# Designing a minibinder against an archaeal phosphatase-domain protein

The target is the phosphotyrosine protein phosphatase I domain-containing protein from Candidatus Woesearchaeota archaeon.

Target sequence: MKTIEIICSANHDRSPVGELFVKQHIELRGIQGYRVLSSGTFLHDFRTGNVPIKSAIFYMRLASDLGLLSAKERKDVEALDEASESDLVKRAYLIANDKLLSLARYQKAIAMQELGFHPGGLKPQSDQTQLQENVAAIWCMTNKHVRAVQELYGQGAPPIMLLDERADIQDPYCLGVQVYKEVIGQIWSAVQNRMREF

Starting binder: KSLFEKLLDYFADGDEKSVLSALKEISESDEELTPGMKKIILDALKHGKKSLLEAIENLGFSEEEKEEYKSTIESLEIEALKNQ

The two are predicted to dock like this:
Amino acid sequence: MKTIEIICSANHDRSPVGELFVKQHIELRGIQGYRVLSSGTFLHDFRTGNVPIKSAIFYMRLASDLGLLSAKERKDVEALDEASESDLVKRAYLIANDKLLSLARYQKAIAMQELGFHPGGLKPQSDQTQLQENVAAIWCMTNKHVRAVQELYGQGAPPIMLLDERADIQDPYCLGVQVYKEVIGQIWSAVQNRMREF
Amino acid sequence: KSLFEKLLDYFADGDEKSVLSALKEISESDEELTPGMKKIILDALKHGKKSLLEAIENLGFSEEEKEEYKSTIESLEIEALKNQ
């Protein structure tokens, strides 16, 4: 039993979709001997708020603008900027980001439906990328992920490549149904291309 | 999680019964929906209203319950449109 693993940052929006599409291809074609997984290389960083300050500010403002924060939370967030103390920004980001998870799930599900894919079986996954044995392929959403996974494995790494060999697949997180559709469509096409090798 | 966050989860899961229950709770709540929440609800109803109306007819509700859910959907749409 060999492993095919799809990797993004947080294992929420991109790599679970890639996993689903690979599983569907395997089942449809009757391919045997493969286990399909997905994971996130930076899940721990997101869970602890260790993210670039510009990203933290952006998502705090998004949650505030959407009305997902209490009045006190909104005041606290709106007082913060890139010059603020990093620990204050980190704590506020974690609160705001917790509110955004349901929006991400919703936007992804609607994007899947509008593209004609069945969103059933897509659940939020929260698996940090770990060393695996008997790996046939590791397909990453971006070059940053490729480098992180290469560093994790070190010498003797399995084949680690971009899922879409033409370009990085951008993070659609909470950016809207249309952005999710573009990203999901890109993942679909890239999986079709990669699965030709099997 | 807030009631609004639960509503989004239920929509994402395709759990029409829970969606209907959450919409009713939101409509009966004293708390005002923000413009952002209203926009999201309107978008969600745009995508799911037909399925919700079909679910209302097929989930074994009483005639009174059916009318309550239909009225809830209608009133939330009207309220969301007033802030466009």
């Amino acid at each position: 039993m060999k492993t095919i693993e799809i990797i993004c940052s947080a294992n929420h929006d991109r790599s679970p979709v890639g996993e689903l599409f690979v599983k569907q291809h395997i089942e449809l074609r009757g391919i045997q001997g493969y286990r399909v997984l997905s994971s996130g290389t930076f899940l721990h960083d997101f869970r602890t708020g260790n993210v670039p300050i510009k990203s933290a500010i952006f998502y705090m403002r998004l949650a505030s603008d959407l009305g997902l924060l209490s009045a006190k939370e909104r005041k606290d967030v709106e007082a913060l900027d890139e010059a603020s103390e990093s620990d204050l920004v980190k704590r506020a980001y974690l609160i705001a980001n917790d509110k955004l998870l349901s929006l991400a799930r919703y936007q992804k599900a609607i994007a899947m439906q509008e593209l004609g894919f069945h969103p059933g079986g897509l659940k939020p996954q929260s698996d940090q990328t770990q060393l695996q044995e008997n790996v046939a392929a590791i397909w990453c959403m971006t070059n940053k992920h490729v480098r992180a996974v290469q560093e994790l494995y070190g010498q003797g790494a399995p084949p680690i490549m971009l899922l879409d060999e033409r370009a990085d697949i951008q993070d659609p997180y909470c950016l809207g149904v249309q952005v999710y559709k573009e990203v999901i469509g890109q993942i679909w096409s890239a999986v079709q291309n990669r699965m030709r090798e099997f | 999680k807030s009631l609004f966050e639960k509503l989004l989860d239920y929509f994402a899961d395709g759990d029409e019964k829970s969606v209907l229950s959450a919409l009713k709770e939101i409509s009966e709540s004293d708390e005002e929906l923000t413009p952002g929440m209203k926009k999201i609800i309107l978008d969600a109803l745009k995508h799911g209203k037909k399925s919700l109306l079909e679910a209302i007819e097929n989930l074994g509700f009483s005639e009174e319950e059916k009318e309550e859910y239909k009225s809830t959907i209608e009133s939330l749409e009207i309220e969301a449109l007033k802030n466009q």

Every structure and binding effect described here is a computational prediction, not a measurement.

## Mutant 1

Are L8Q and D13Q predicted to hurt the starting binder's binding?

Yes, badly. Q8, in the binder's first helix, still touches the target's S102, L103 and Y106, but a polar amide probably suits this largely hydrophobic patch less than leucine. Neutral Q13 gives up a salt bridge to target R105. Either loss could matter. The starting binder remains the parent, meaning the best design so far.

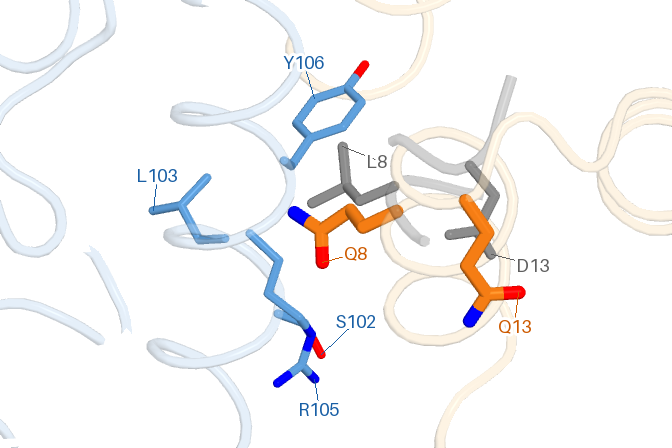
L8Q and D13Q near target S102, L103, R105 and Y106, with old side chains gray, new ones orange and target residues blue. Each close-up shows one of several predicted models, with close polar atoms joined by dashes; the description keeps to bonds found in a majority of the models.

## Mutant 2

Is the E5Q, G36I mutant a predicted improvement over the parent?

No, it's a large step backward. Q5 stays against target K99 and S102 and adds hydrogen bonds to D98, but lacks glutamate's charge. In the binder's third helix, I36 presses against target L66 and G67, where glycine only grazed L66. Binder M37 loses target L68, and A44 stops packing against Y106, so the added bulk may shift this helix.

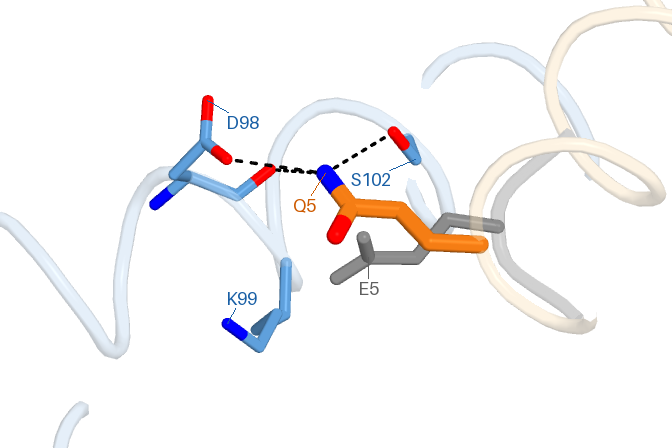
E5Q beside target D98, K99 and S102.

## Mutant 3

Is the binder expected to bind better with A12H and A44L?

No, far worse. H12 adds a hydrogen bond to target R105, and L44 keeps alanine's contacts with target Y106. However, binder L8 and M37 lose target L103 and L68, respectively. Larger side chains may be prying the hydrophobic surfaces apart.

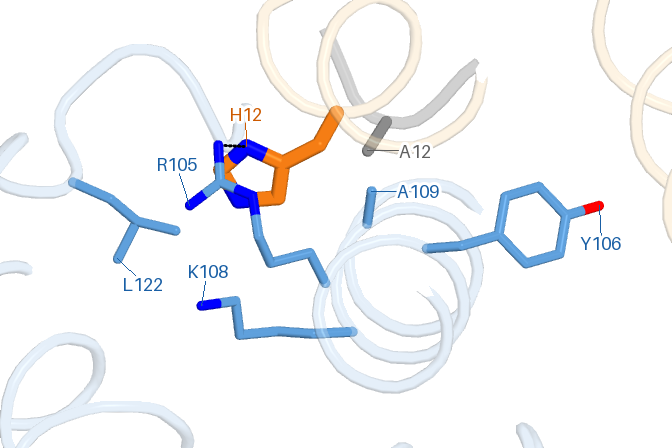
A12H among target R105, Y106, K108, A109 and L122.

## Mutant 4

Do L8T and D9P make this a better or a worse binder in the prediction?

A much worse one, with no reliable placement on the target. Threonine offers less hydrophobic surface than L8. Proline cannot supply D9's hydrogen bond to target S102 or its salt bridge to R105, and probably distorts the first helix.

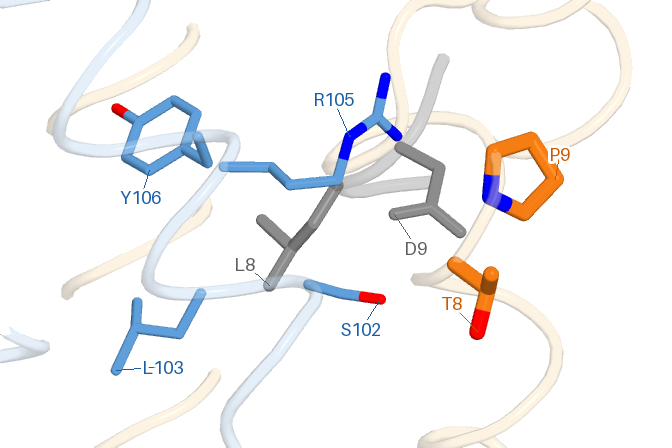
L8T and D9P laid onto the parent's pose, near target S102, L103, R105 and Y106.

## Mutant 5

After E5K and A44R, how well is the binder expected to bind?

Far less well than before, and no convincing complex emerges. K5 puts a positive charge where glutamate lay against target K99, which suggests repulsion. Arginine may also be too large for A44's place against target Y106.

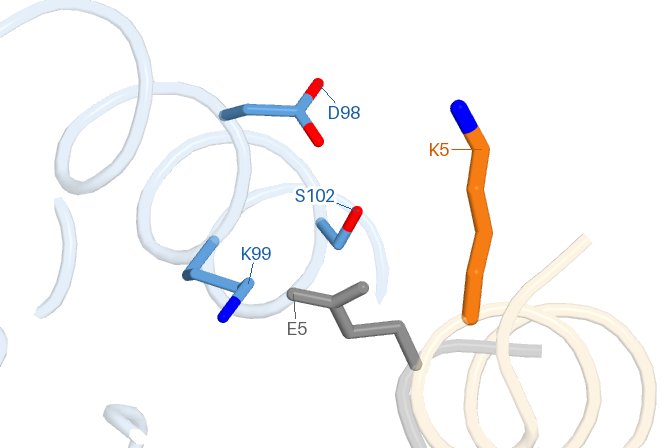
E5K with target D98, K99 and S102.

## Mutant 6

Is it true that the L8F, A44P mutant and the parent are predicted to bind about equally?

No, the mutant fares far worse. F8 retains leucine's partners and also reaches target L68. P44 loses the backbone hydrogen bond to target Y106 and may kink the third helix. The extra packing does not rescue the pair, though phenylalanine's own effect is unknown.

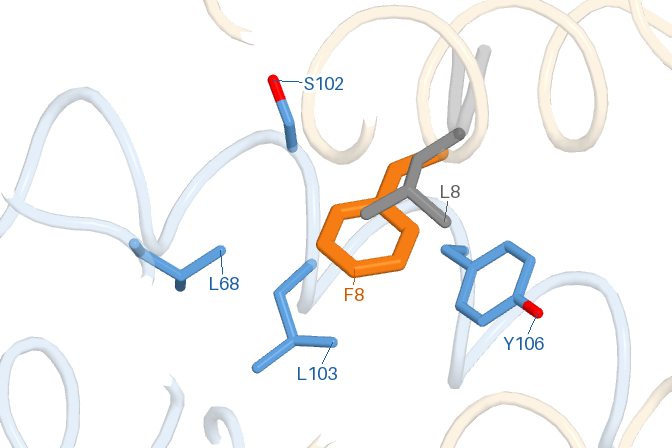
L8F against target L68, S102, L103 and Y106.

## Mutant 7

Do E5D and H47R hurt predicted binding?

No, they help. D5 trades its contact with target S102 and its packing against K99 for a salt bridge to K99. Where H47 touched target I110 and hydrogen-bonded to E114, the longer R47 forms a salt bridge with E114 and reaches V177. Matching charges plausibly explains the gain, though neither mutation is tested alone. Both carry forward in the new parent.

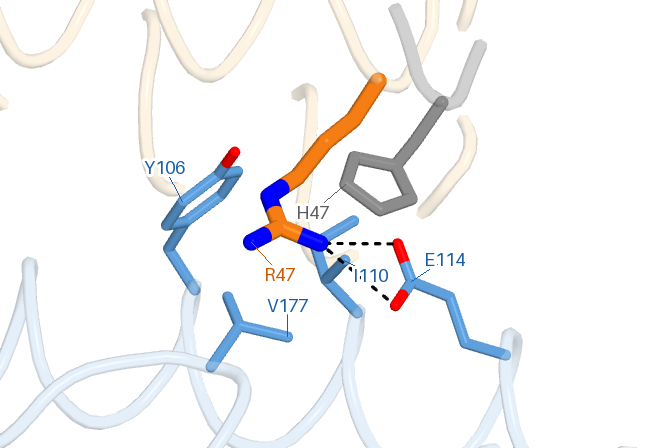
H47R near target Y106, I110, E114 and V177.

## Mutant 8

Is the A44E, R47Y mutant an improvement in modelled binding?

No, it's a major setback, leaving no dependable binding pose. Tyrosine cannot replace R47's salt bridge to target E114, while E44 brings bulk and charge where alanine sat against target Y106. Both could contribute.

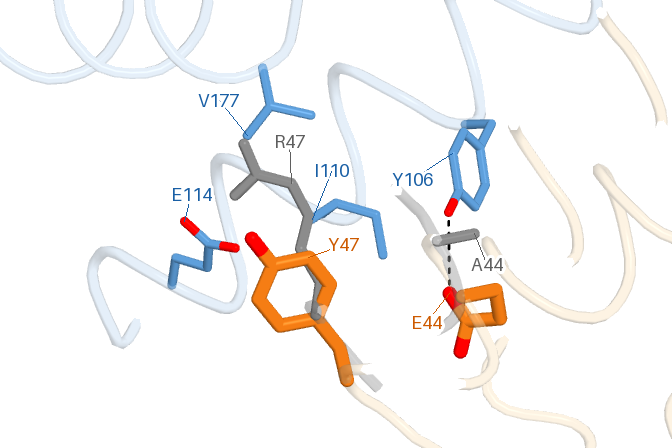
R47Y and A44E with target Y106, I110, E114 and V177.

## Mutant 9

Is the binder predicted to bind better with D5Q and R47H?

No, worse. Q5 hydrogen-bonds to target D98 and S102, and H47 regains its contacts with target I110 and E114. The salt bridges to target K99 and E114 both disappear, and the neutral replacements apparently do not compensate.

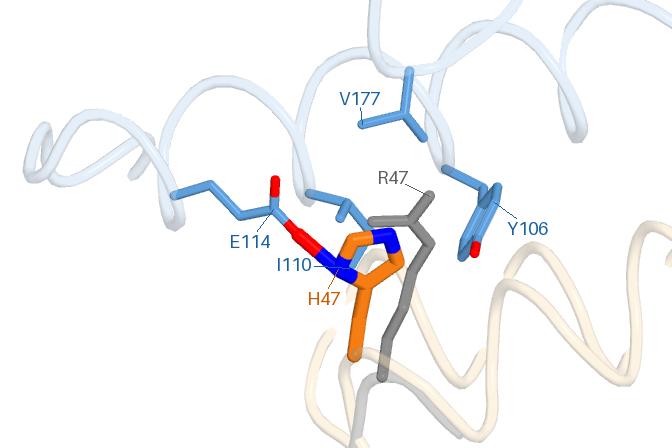
R47H beside target Y106, I110, E114 and V177.

## Mutant 10

Would you expect L8F and R47E to give a better or a worse binder?

A far worse one, by the prediction, which finds no trustworthy pose. E47 reverses the charge that paired with target E114, probably turning attraction into repulsion. F8 may also crowd leucine's place by target L103 and Y106.

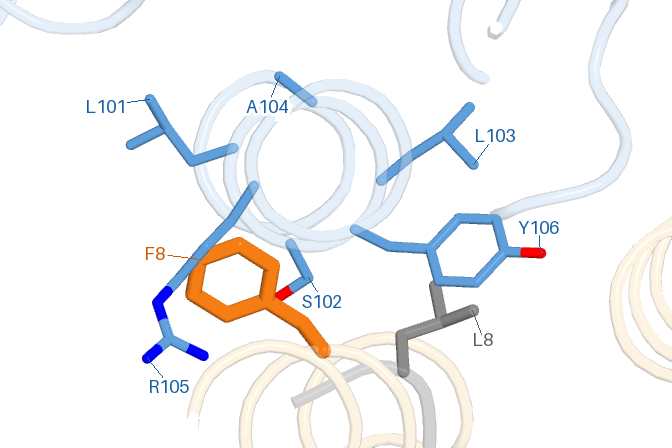
L8F laid onto the parent's pose, alongside target L101 through Y106.

## Mutant 11

After D5Q and L8I, how does computed binding compare with the parent's?

It is weaker. Q5 exchanges the salt bridge to target K99 for hydrogen bonds to D98 and S102. I8 keeps target Y106 but loses S102 and L103. Isoleucine branches closer to the backbone than leucine, so shape may matter here as well as hydrophobicity.

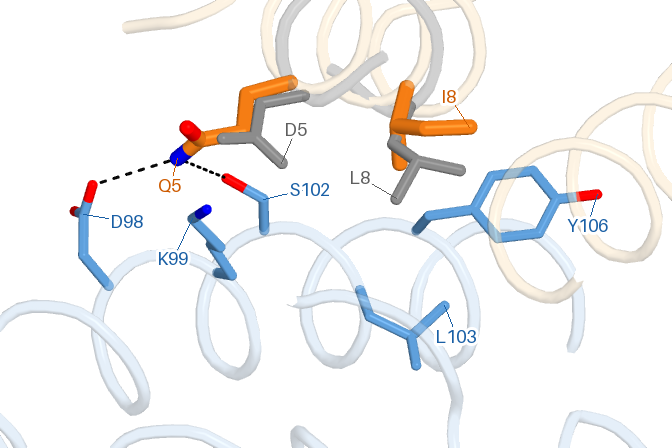
D5Q and L8I near target D98, K99, S102, L103 and Y106.

## Mutant 12

The L8H, A12E mutant is predicted to bind about as well as the parent: true or false?

False; it does far worse, and its position on the target is uncertain. Polar histidine probably substitutes poorly for L8 against target L103 and Y106. E12 might seem a partner for target R105, which alanine touched, but any attraction fails to save the pair.

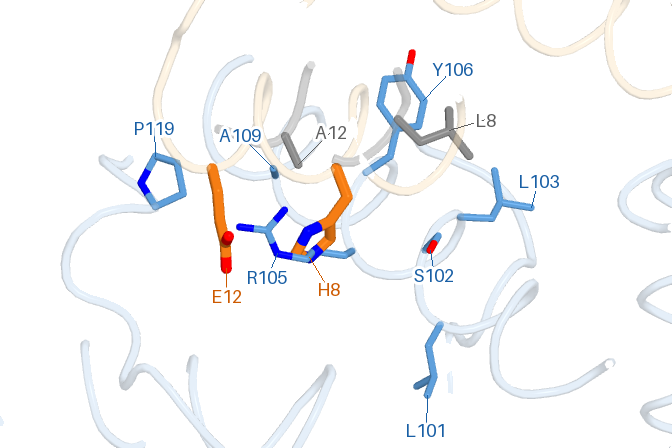
A12E and L8H laid onto the parent's pose, near target residues including S102, L103, R105 and Y106.

## Mutant 13

Are D5Q and F11W expected to hurt binding?

No, they improve it. Q5 gives up the salt bridge to target K99 but rests against K99 and S102 and hydrogen-bonds to D98. W11 meets target Y106 as phenylalanine did, with a broader ring system. Since Q5 also appears in losing mutants, tryptophan is a tempting explanation, but nothing isolates it. Both mutations join the parent.

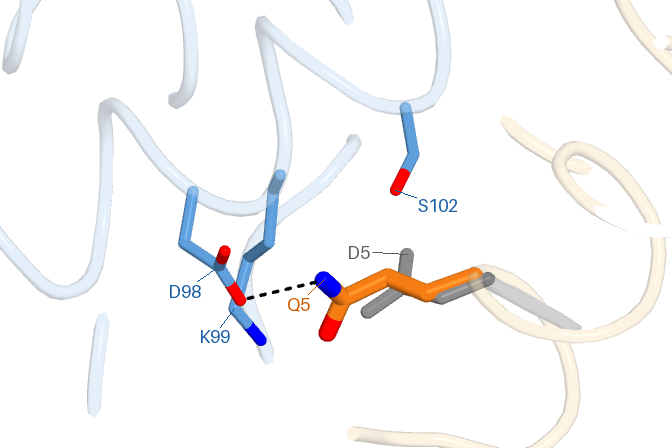
D5Q beside target D98, K99 and S102.

## Mutant 14

Does the F4Y, A12V mutant improve on the parent's predicted binding?

No, it's a step backward. Y4 keeps phenylalanine's contact with target L68, and V12 reaches beyond target R105 to Y106 and A109. Meanwhile, binder Q5 loses target K99, L8 loses target L103, and D9 loses its hydrogen bond to target S102. Valine may be wedging the first helix away.

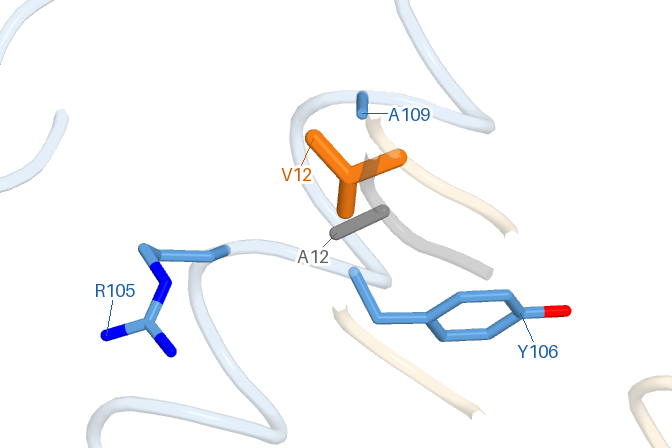
A12V against target R105, Y106 and A109.

## Mutant 15

Is modelled binding better with G36M and R47N?

No, much worse. Short, neutral N47 hydrogen-bonds to target E114 but forfeits arginine's salt bridge and its reach to V177. M36 leans on target L66, which glycine only brushed, while binder I40 loses target L103. Lost charge pairing and crowding are both plausible causes.

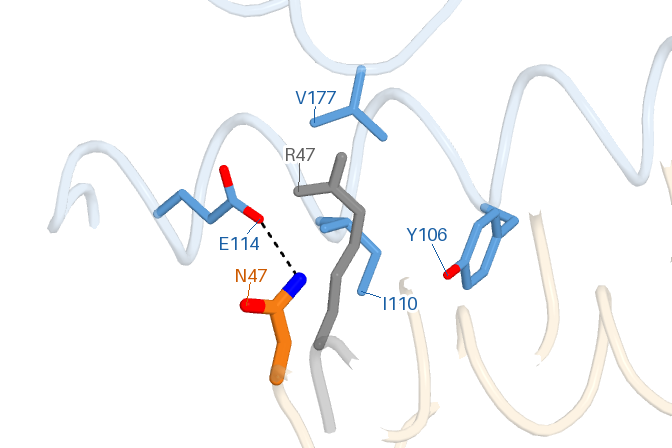
R47N near target Y106, I110, E114 and V177.

## What does this target want from a binder?

The best design is mutant 13. It differs from the start by E5Q, F11W and H47R, and is predicted to bind far better, with a confidently modelled interface.

Final binder: KSLFQKLLDYWADGDEKSVLSALKEISESDEELTPGMKKIILDALKRGKKSLLEAIENLGFSEEEKEEYKSTIESLEIEALKNQ

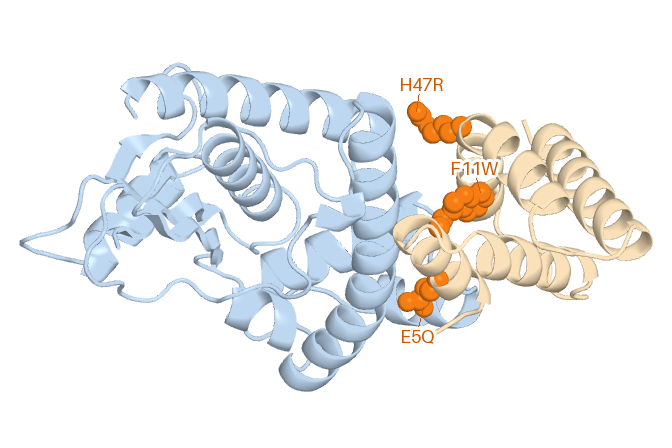
The final complex, with the target pale blue, the binder pale orange and side chains that differ from the start as orange spheres.

The predictions favor a hydrophobic center, with binder F4 and M37 on target L68, binder L8 and I40 on target L103, and binder L8, W11 and A44 around target Y106. Leucine appears to fit position 8, and a large aromatic side chain position 11.

Around that center, they favor complementary charges: binder D9 and D13 for target R105, and binder R47 for target E114. Position 5 accommodates aspartate paired with target K99 or glutamine hydrogen-bonded to target D98.

They argue against prolines in the contacting helices, like charges facing target K99 or E114, and larger residues at binder A12, G36 and A44, where new contacts often come with losses elsewhere. Because every mutant combines two mutations, these preferences for single positions remain inferences.